Q: The target is a phasin domain-containing protein from Rhodobacterales, possibly a single domain of it: MSNSGKTENTASTMVDLIKTMQEAGLKSMPFQGTDWLTAMADISSEVMNFTAARLKEDVNTQQALMQAKGLVEIQHIHAEFFQKTMDDYAAETAKLMRMGQTLTPAAKDTAKDKG

The starting minibinder is: SKIRRKILNELNKELLETEKEFLDMILKIFKLLLKMAVALAKNGDDDDDEKDEGEKELEELPEKFAEIPKKAEKKYKKVVEKLDKVEKEILDDD

Folding the sequences together gives this model.
């Protein structure tokens, strides 16, 4: 993998941008200044934790299916898995959108917002 | 028993494919949030096109999110029909 230079460039750009926002006075709000890099780190951790939880659900469901004793039980296990999967992904989507909104509340509320 | 295991493996593949489609949606959201954060942090460049595009894509996510369950239900029904047929054949074999 020879993308180390690009990765370092992206990280350096993000650090410089954070310093610029800090100099613009975003430090006066607890969340906005240096916190957007922290918020992106939190979002990354949330996605990683969510993915791990989903993998556990996949393993648990596979184990239950292999132990199932008939089609009715298989259908029940699948229905529960599917319902939880839809619920989990809907909740995660909403959570990520809320975390994203707190990243840039001023940009979303600026003159571009008509509603 | 061998046929049952093959069908259960097919069902597990369907579950993992569905998981992958949902996870791809989550990763798209993450990438869009990163683009928006970087664009906003580059305040002096006035890169409004990327910010507007990210906001539009976020607004479309509920409809895209609703499409995944419809596709998964179709796949699930097909796998269950196969499973029902094979279980009936196993019973007839006995």
């Amino acid at each position: 993998m020879s993308n180390s230079g690009k990765t370092e460039n992206t990280a350096s750009t993000m650090v410089d941008l954070i310093k610029t926002m800090q100099e613009a006075g975003l430090k006066s709000m607890p969340f906005q200044g240096t916190d957007w890099l922290t918020a992106m780190a939190d979002i990354s951790s949330e996605v990683m934790n969510f993915t791990a939880a989903r993998l556990k659900e996949d393993v648990n469901t596979q184990q239950a299916l292999m132990q199932a004793k008939g089609l009715v039980e298989i259908q029940h296990i699948h229905a529960e898995f599917f319902q939880k999967t839809m619920d989990d992904y809907a909740a995660e989507t909403a959570k990520l959108m809320r975390m994203g909104q707190t990243l840039t509340p001023a940009a979303k509320d600026t003159a571009k917002d008509k509603g | 028993s061998k046929i049952r295991r093959k069908i259960l493996n097919e069902l597990n593949k369907e579950l993992l494919e569905t998981e992958k489609e949902f996870l791809d949606m989550i990763l798209k959201i993450f990438k869009l949030l990163l683009k928006m954060a970087v664009a906003l942090a580059k305040n002096g460049d006035d890169d409004d096109d990327e910010k507007d595009e990210g906001e539009k894509e976020l607004e479309e996510l509920p409809e895209k999110f609703a499409e995944i369950p419809k596709k998964a239900e179709k796949k699930y029904k097909k796998v269950v029909e196969k499973l029902d047929k094979v279980e009936k054949e196993i019973l007839d074999d006995d």

Where do they meet?

A: Along a mostly helical stretch of the target. The binder's first helix lays L8, L15, F22, I26, F30 and A37 against largely nonpolar target residues, including W36, M40, I43, M66, F81 and Y89. Its second helix reaches target L71, H78, F82, M86 and Y89. All structures and binding effects here are computed, not measured.

Q: Each step mutates the best design so far, the parent. How does L40M turn out?

A: Predicted binding is essentially unchanged, so the parent stays. Late in the first helix, leucine and methionine both rest on target T104, as suits two similarly sized hydrophobic side chains. Binder L23 loses contact with target T51 at no evident cost.

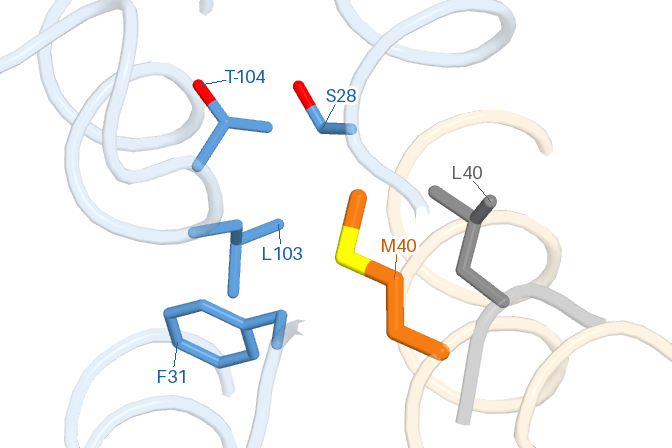
L40M near target F31, L103 and T104, with the old side chain gray, the new one orange and target residues blue. Throughout, dashed lines are the polar contacts of just the one model drawn; only those that persist from model to model count as bonds in the text.

Q: Should F22H bind worse than the parent?

A: Yes, it is predicted to. In the middle of the first helix, phenylalanine lies against target T85, M86 and Y89, while histidine keeps only Y89. The smaller, more polar ring probably covers this patch less well.

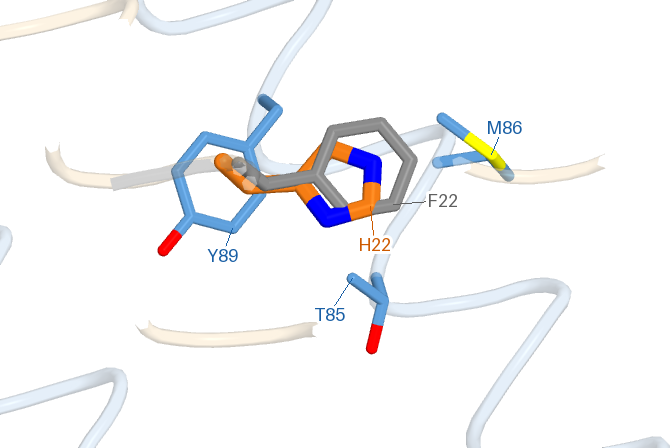
F22H beside target T85, M86 and Y89.

Q: Briefly, what does E55T do to binding?

A: It leaves predicted binding about as it is. Neither glutamate nor threonine at this second-helix position makes lasting contact with the target.

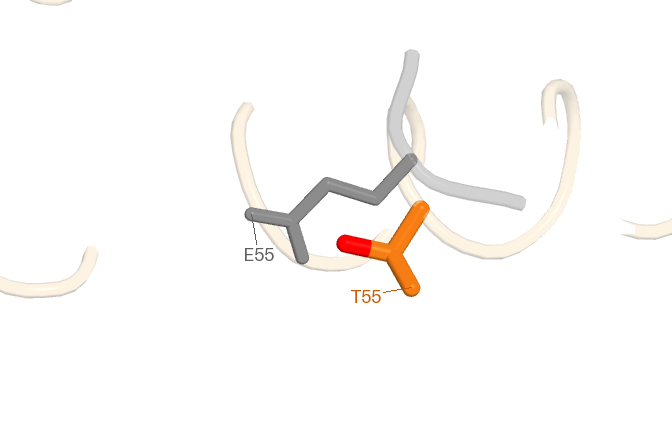
E55T, with no target residue near enough to draw.

Q: Would binding suffer with E55W?

A: No, it is expected to hold steady. Even tryptophan finds no stable partner here, and a large hydrophobic ring generally adds little unless it settles against something.

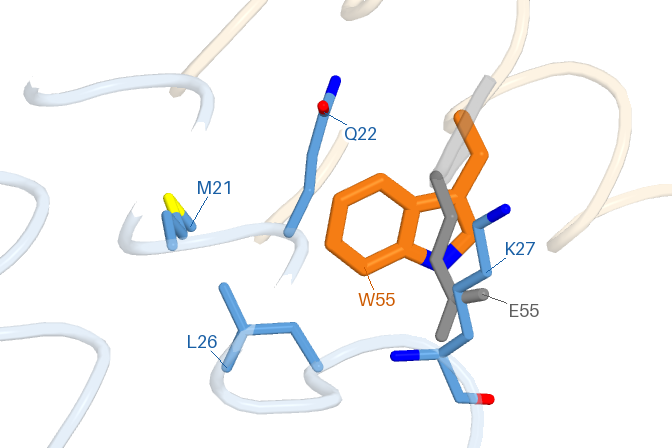
E55W with target M21, Q22, L26 and K27.

Q: Does D84K hold the target more tightly?

A: Seemingly not; its modelled grip stays similar. Aspartate, late in the second helix, leans on target L71, and lysine only grazes it. Leucine has no charge to pair with either, which may explain the indifference.

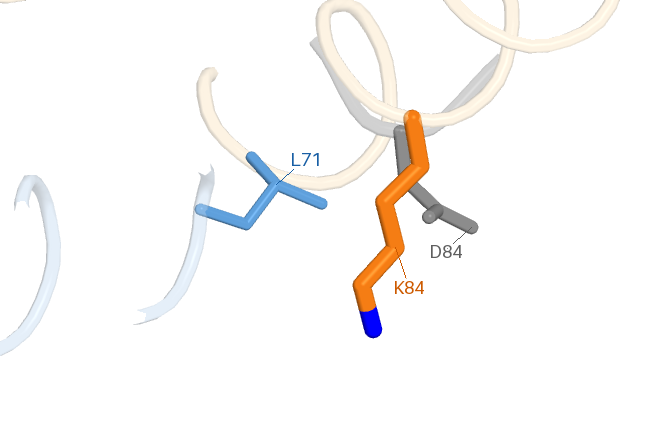
D84K next to target L71.

Q: How would you characterise I26R?

A: Predicted binding is severely impaired. Isoleucine in the first helix nestles among target V47, Y89, E92 and L96. The arginine variant has no reliable modelled placement, so its contacts are unknown, but a long, charged side chain plausibly fits badly in such nonpolar surroundings.

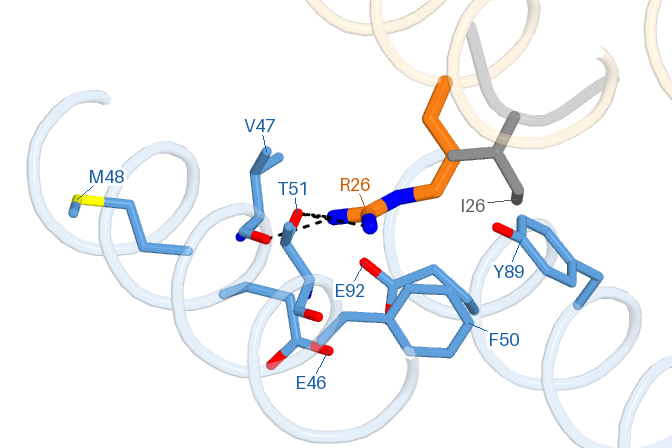
I26R with target residues including V47, F50, Y89 and E92.

Q: Should A37V with K51L bind worse than the parent?

A: No, the pair is predicted to bind better, and it becomes the parent. Alanine in the first helix touches target W36 and M40; valine keeps both and adds A39 and L103, perhaps filling spare hydrophobic space. In the second helix, lysine has no lasting partner, and leucine just brushes target Q22 and L26.

The binder also shifts, with its F30 trading target M40 for V47. Valine's contacts are suggestive, but neither mutation appears alone, so the credit belongs to the pair.

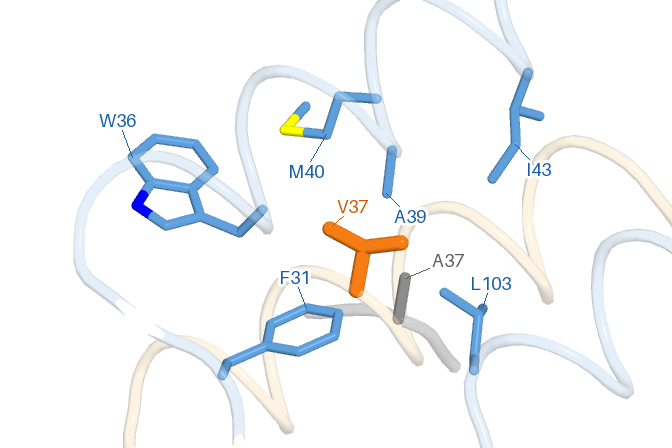
A37V among target W36, A39, M40 and L103.

Q: How do I26D and I29F together change binding?

A: They erode predicted binding badly. Both sit in the first helix. Aspartate gives up isoleucine's contacts with target Y89, E92 and L96 and meets F50 instead, while phenylalanine keeps target T93 and L96 but loses M14. The binder moves, and its L11, N12 and L16 lose contacts too. Charge at binder position 26 is a likely culprit, as with arginine, though I29F may contribute.

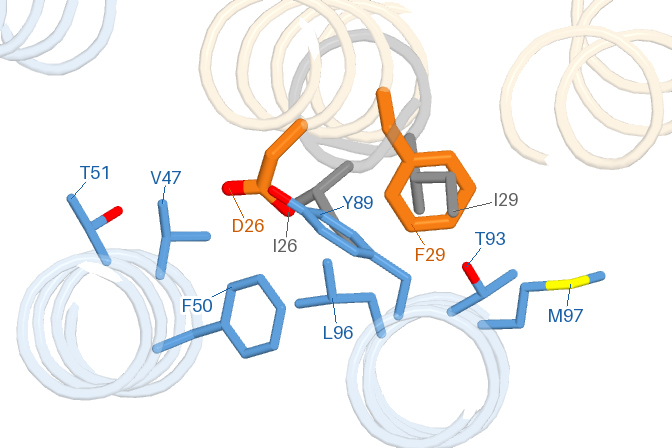
I26D and I29F with target F50, Y89, T93 and L96.

Q: If L27I and L58W were made, would binding suffer?

A: Yes, predicted binding suffers. At binder position 27, in the first helix, either side chain only skims target V47. In the second helix, L58 touches target M14, whereas tryptophan reaches target I18, M21 and Q22, with a backbone hydrogen bond to Q22. Meanwhile binder I29, L32 and L33 lose target M14, I18 and L96, respectively. The bulky ring may gain its contacts at its neighbours' expense, but this step cannot separate the mutations.

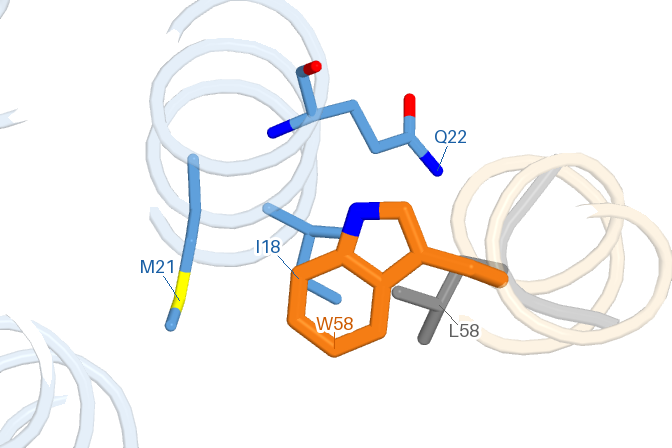
L58W against target I18, M21 and Q22.

Q: Does P69M hold on more tightly?

A: Seemingly yes; its predicted grip is far stronger, and it becomes the parent, keeping A37V and K51L. Proline in the second helix touches target F82 and M86, and methionine only M86. The binder resettles: its R4 gains hydrogen bonds to the backbone of target L65 and M66, and its L8 meets target L65, although its N12, L16 and F22 give up contacts.

The local contacts do not explain so large a gain. Proline lacks the backbone amide hydrogen that helices use for bonding, so replacing it may let the helix sit better.

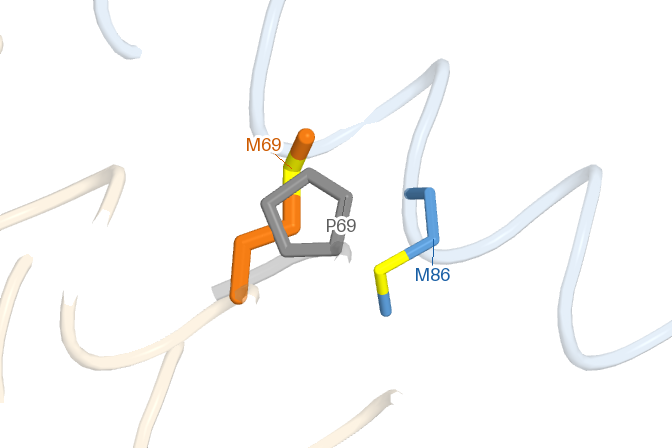
P69M beside target M86.

Q: What is the outcome of L15H with I29M?

A: Greatly impaired binding is predicted. Both lie in the first helix. Histidine keeps leucine's contact with target F81 and adds a hydrogen bond to target H78. Methionine keeps isoleucine's contact with target L96 and adds T93 and M97. Elsewhere, binder L61 and L83 lose target M97 and L71. Burying a polar histidine may cost more than its hydrogen bond repays, though either mutation could be responsible.

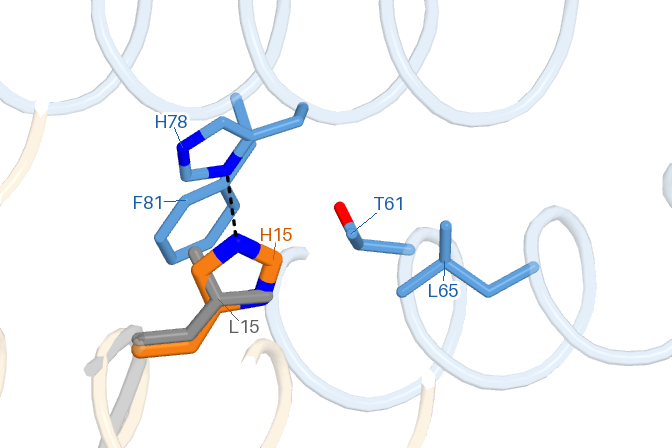
L15H with target T61, L65, H78 and F81.

Q: Should we expect L40R to bind worse?

A: No, its computed binding is about the same, and the parent stays. Binder L40 now rests on target F31 and L103. Arginine keeps both, presumably through its hydrocarbon stem, and hydrogen-bonds to the backbone of target T102 without clear benefit.

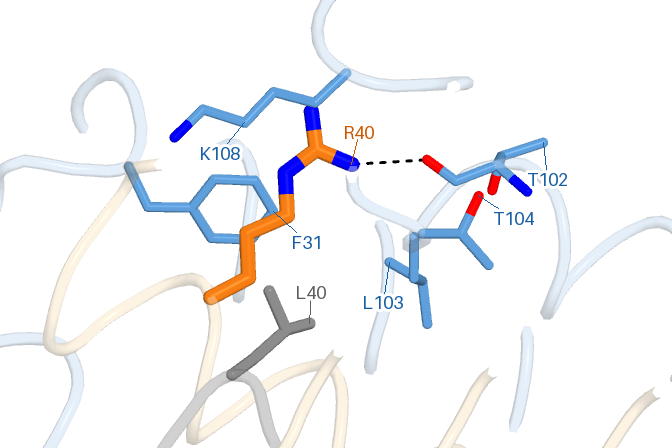
L40R near target F31, T102 and L103.

Q: What do E55F and E87W do?

A: They leave predicted binding much as it is. Both are in the second helix. In this parent, E55 touches target T104 and A106, while phenylalanine meets Q101 instead. At binder position 87, glutamate and tryptophan both lie on target L71. Binder D84 also loses its hydrogen bond to target Q75. The aromatic pair seems to rearrange contacts without improving them.

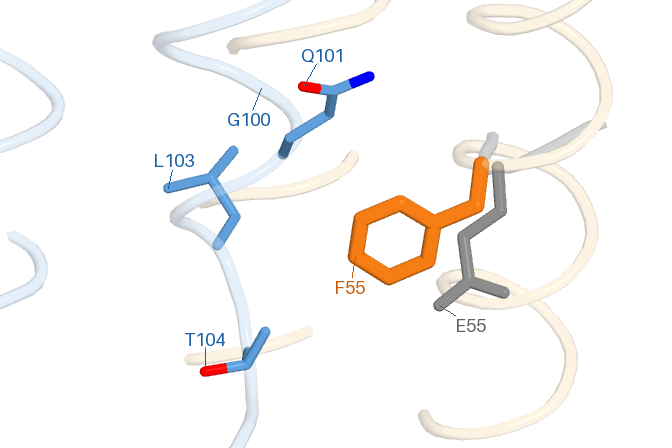
E55F with target G100, Q101, L103 and T104.

Q: Would R4V hurt binding?

A: Yes, binding is expected to suffer. At the start of the first helix, arginine hydrogen-bonds to the backbone of target L65, M66 and A68, apparently capping the end of a target helix. Valine's side chain cannot donate such bonds and touches target L71 instead. Binder L8, E14 and E19 also lose interactions, suggesting that arginine steadies this whole end.

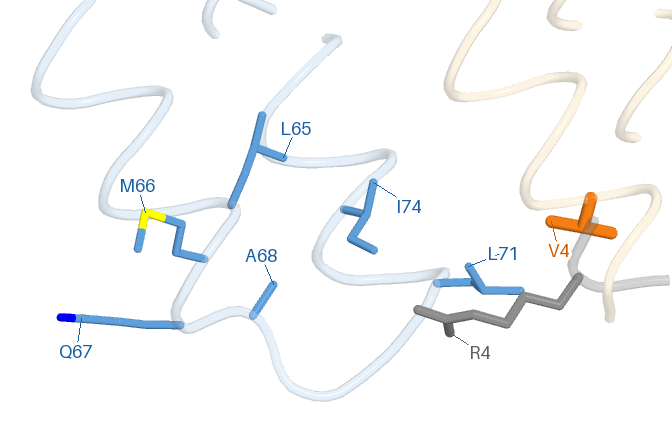
R4V near target L65, M66, A68 and L71.

Q: Does L40D with L61V tighten the hold?

A: Seemingly not; the predicted grip stays similar. Aspartate exchanges leucine's packing against target F31 and L103 for a salt bridge with target K108. In the second helix, valine keeps leucine's contact with target M97, while binder E73, L83 and D84 lose interactions. The salt bridge may offset these losses, or they may matter little.

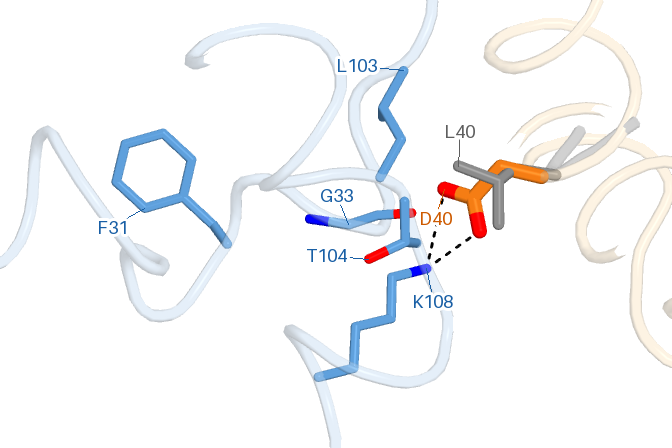
L40D with target F31, L103 and K108.

Q: How would you describe the result of L33M with L34F?

A: Predicted binding is impaired. In the first helix, methionine keeps leucine's contacts with target I43 and L96 and adds M99 and G100. Phenylalanine, like the leucine it replaces, touches target M40. Nearby, binder V37 loses target A39. The longer and bulkier side chains may crowd a snug region, though neither can be blamed individually.

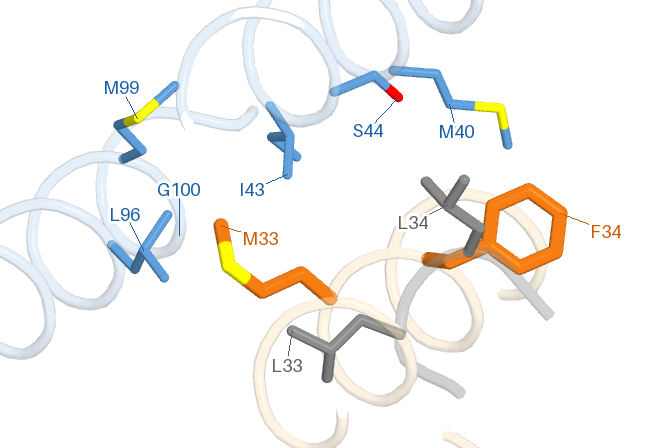
L33M and L34F among target M40, I43, L96, M99 and G100.

Q: Which design comes out best overall?

A: The one carrying A37V, K51L and P69M. It is predicted to bind far better than the starting design, with a confidently modelled interface: SKIRRKILNELNKELLETEKEFLDMILKIFKLLLKMVVALAKNGDDDDDELDEGEKELEELPEKFAEIMKKAEKKYKKVVEKLDKVEKEILDDD

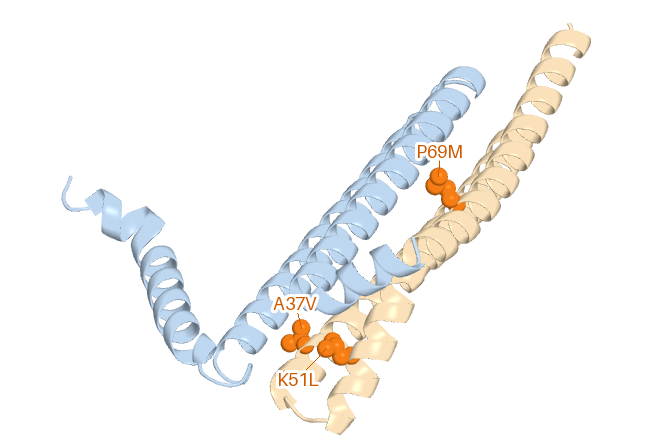
The final complex, with the target pale blue, the binder pale orange and the side chains changed by A37V, K51L and P69M as orange spheres.

Q: What does this target want from a binder?

A: The predictions favor a long, closely fitted hydrophobic face. At its centre, binder F22 and I26 cover target M86, Y89 and L96, and single mutations support keeping both. Binder L15, F30, L33, L34 and V37 extend that face, though their evidence comes from contacts or paired mutations, and V37's benefit is seen only alongside L51.

They also favor arginine at binder position 4, to bond with the target backbone, and methionine over proline at 69, beside target M86. Binder positions 40, 55 and 84 tolerate varied chemistry with little predicted change.

The predictions argue against charge at binder position 26, histidine at 22 and possibly at 15, and perhaps larger side chains at 33, 34 or 58. Extra contacts alone do not reliably improve predicted binding, especially when existing ones are disturbed.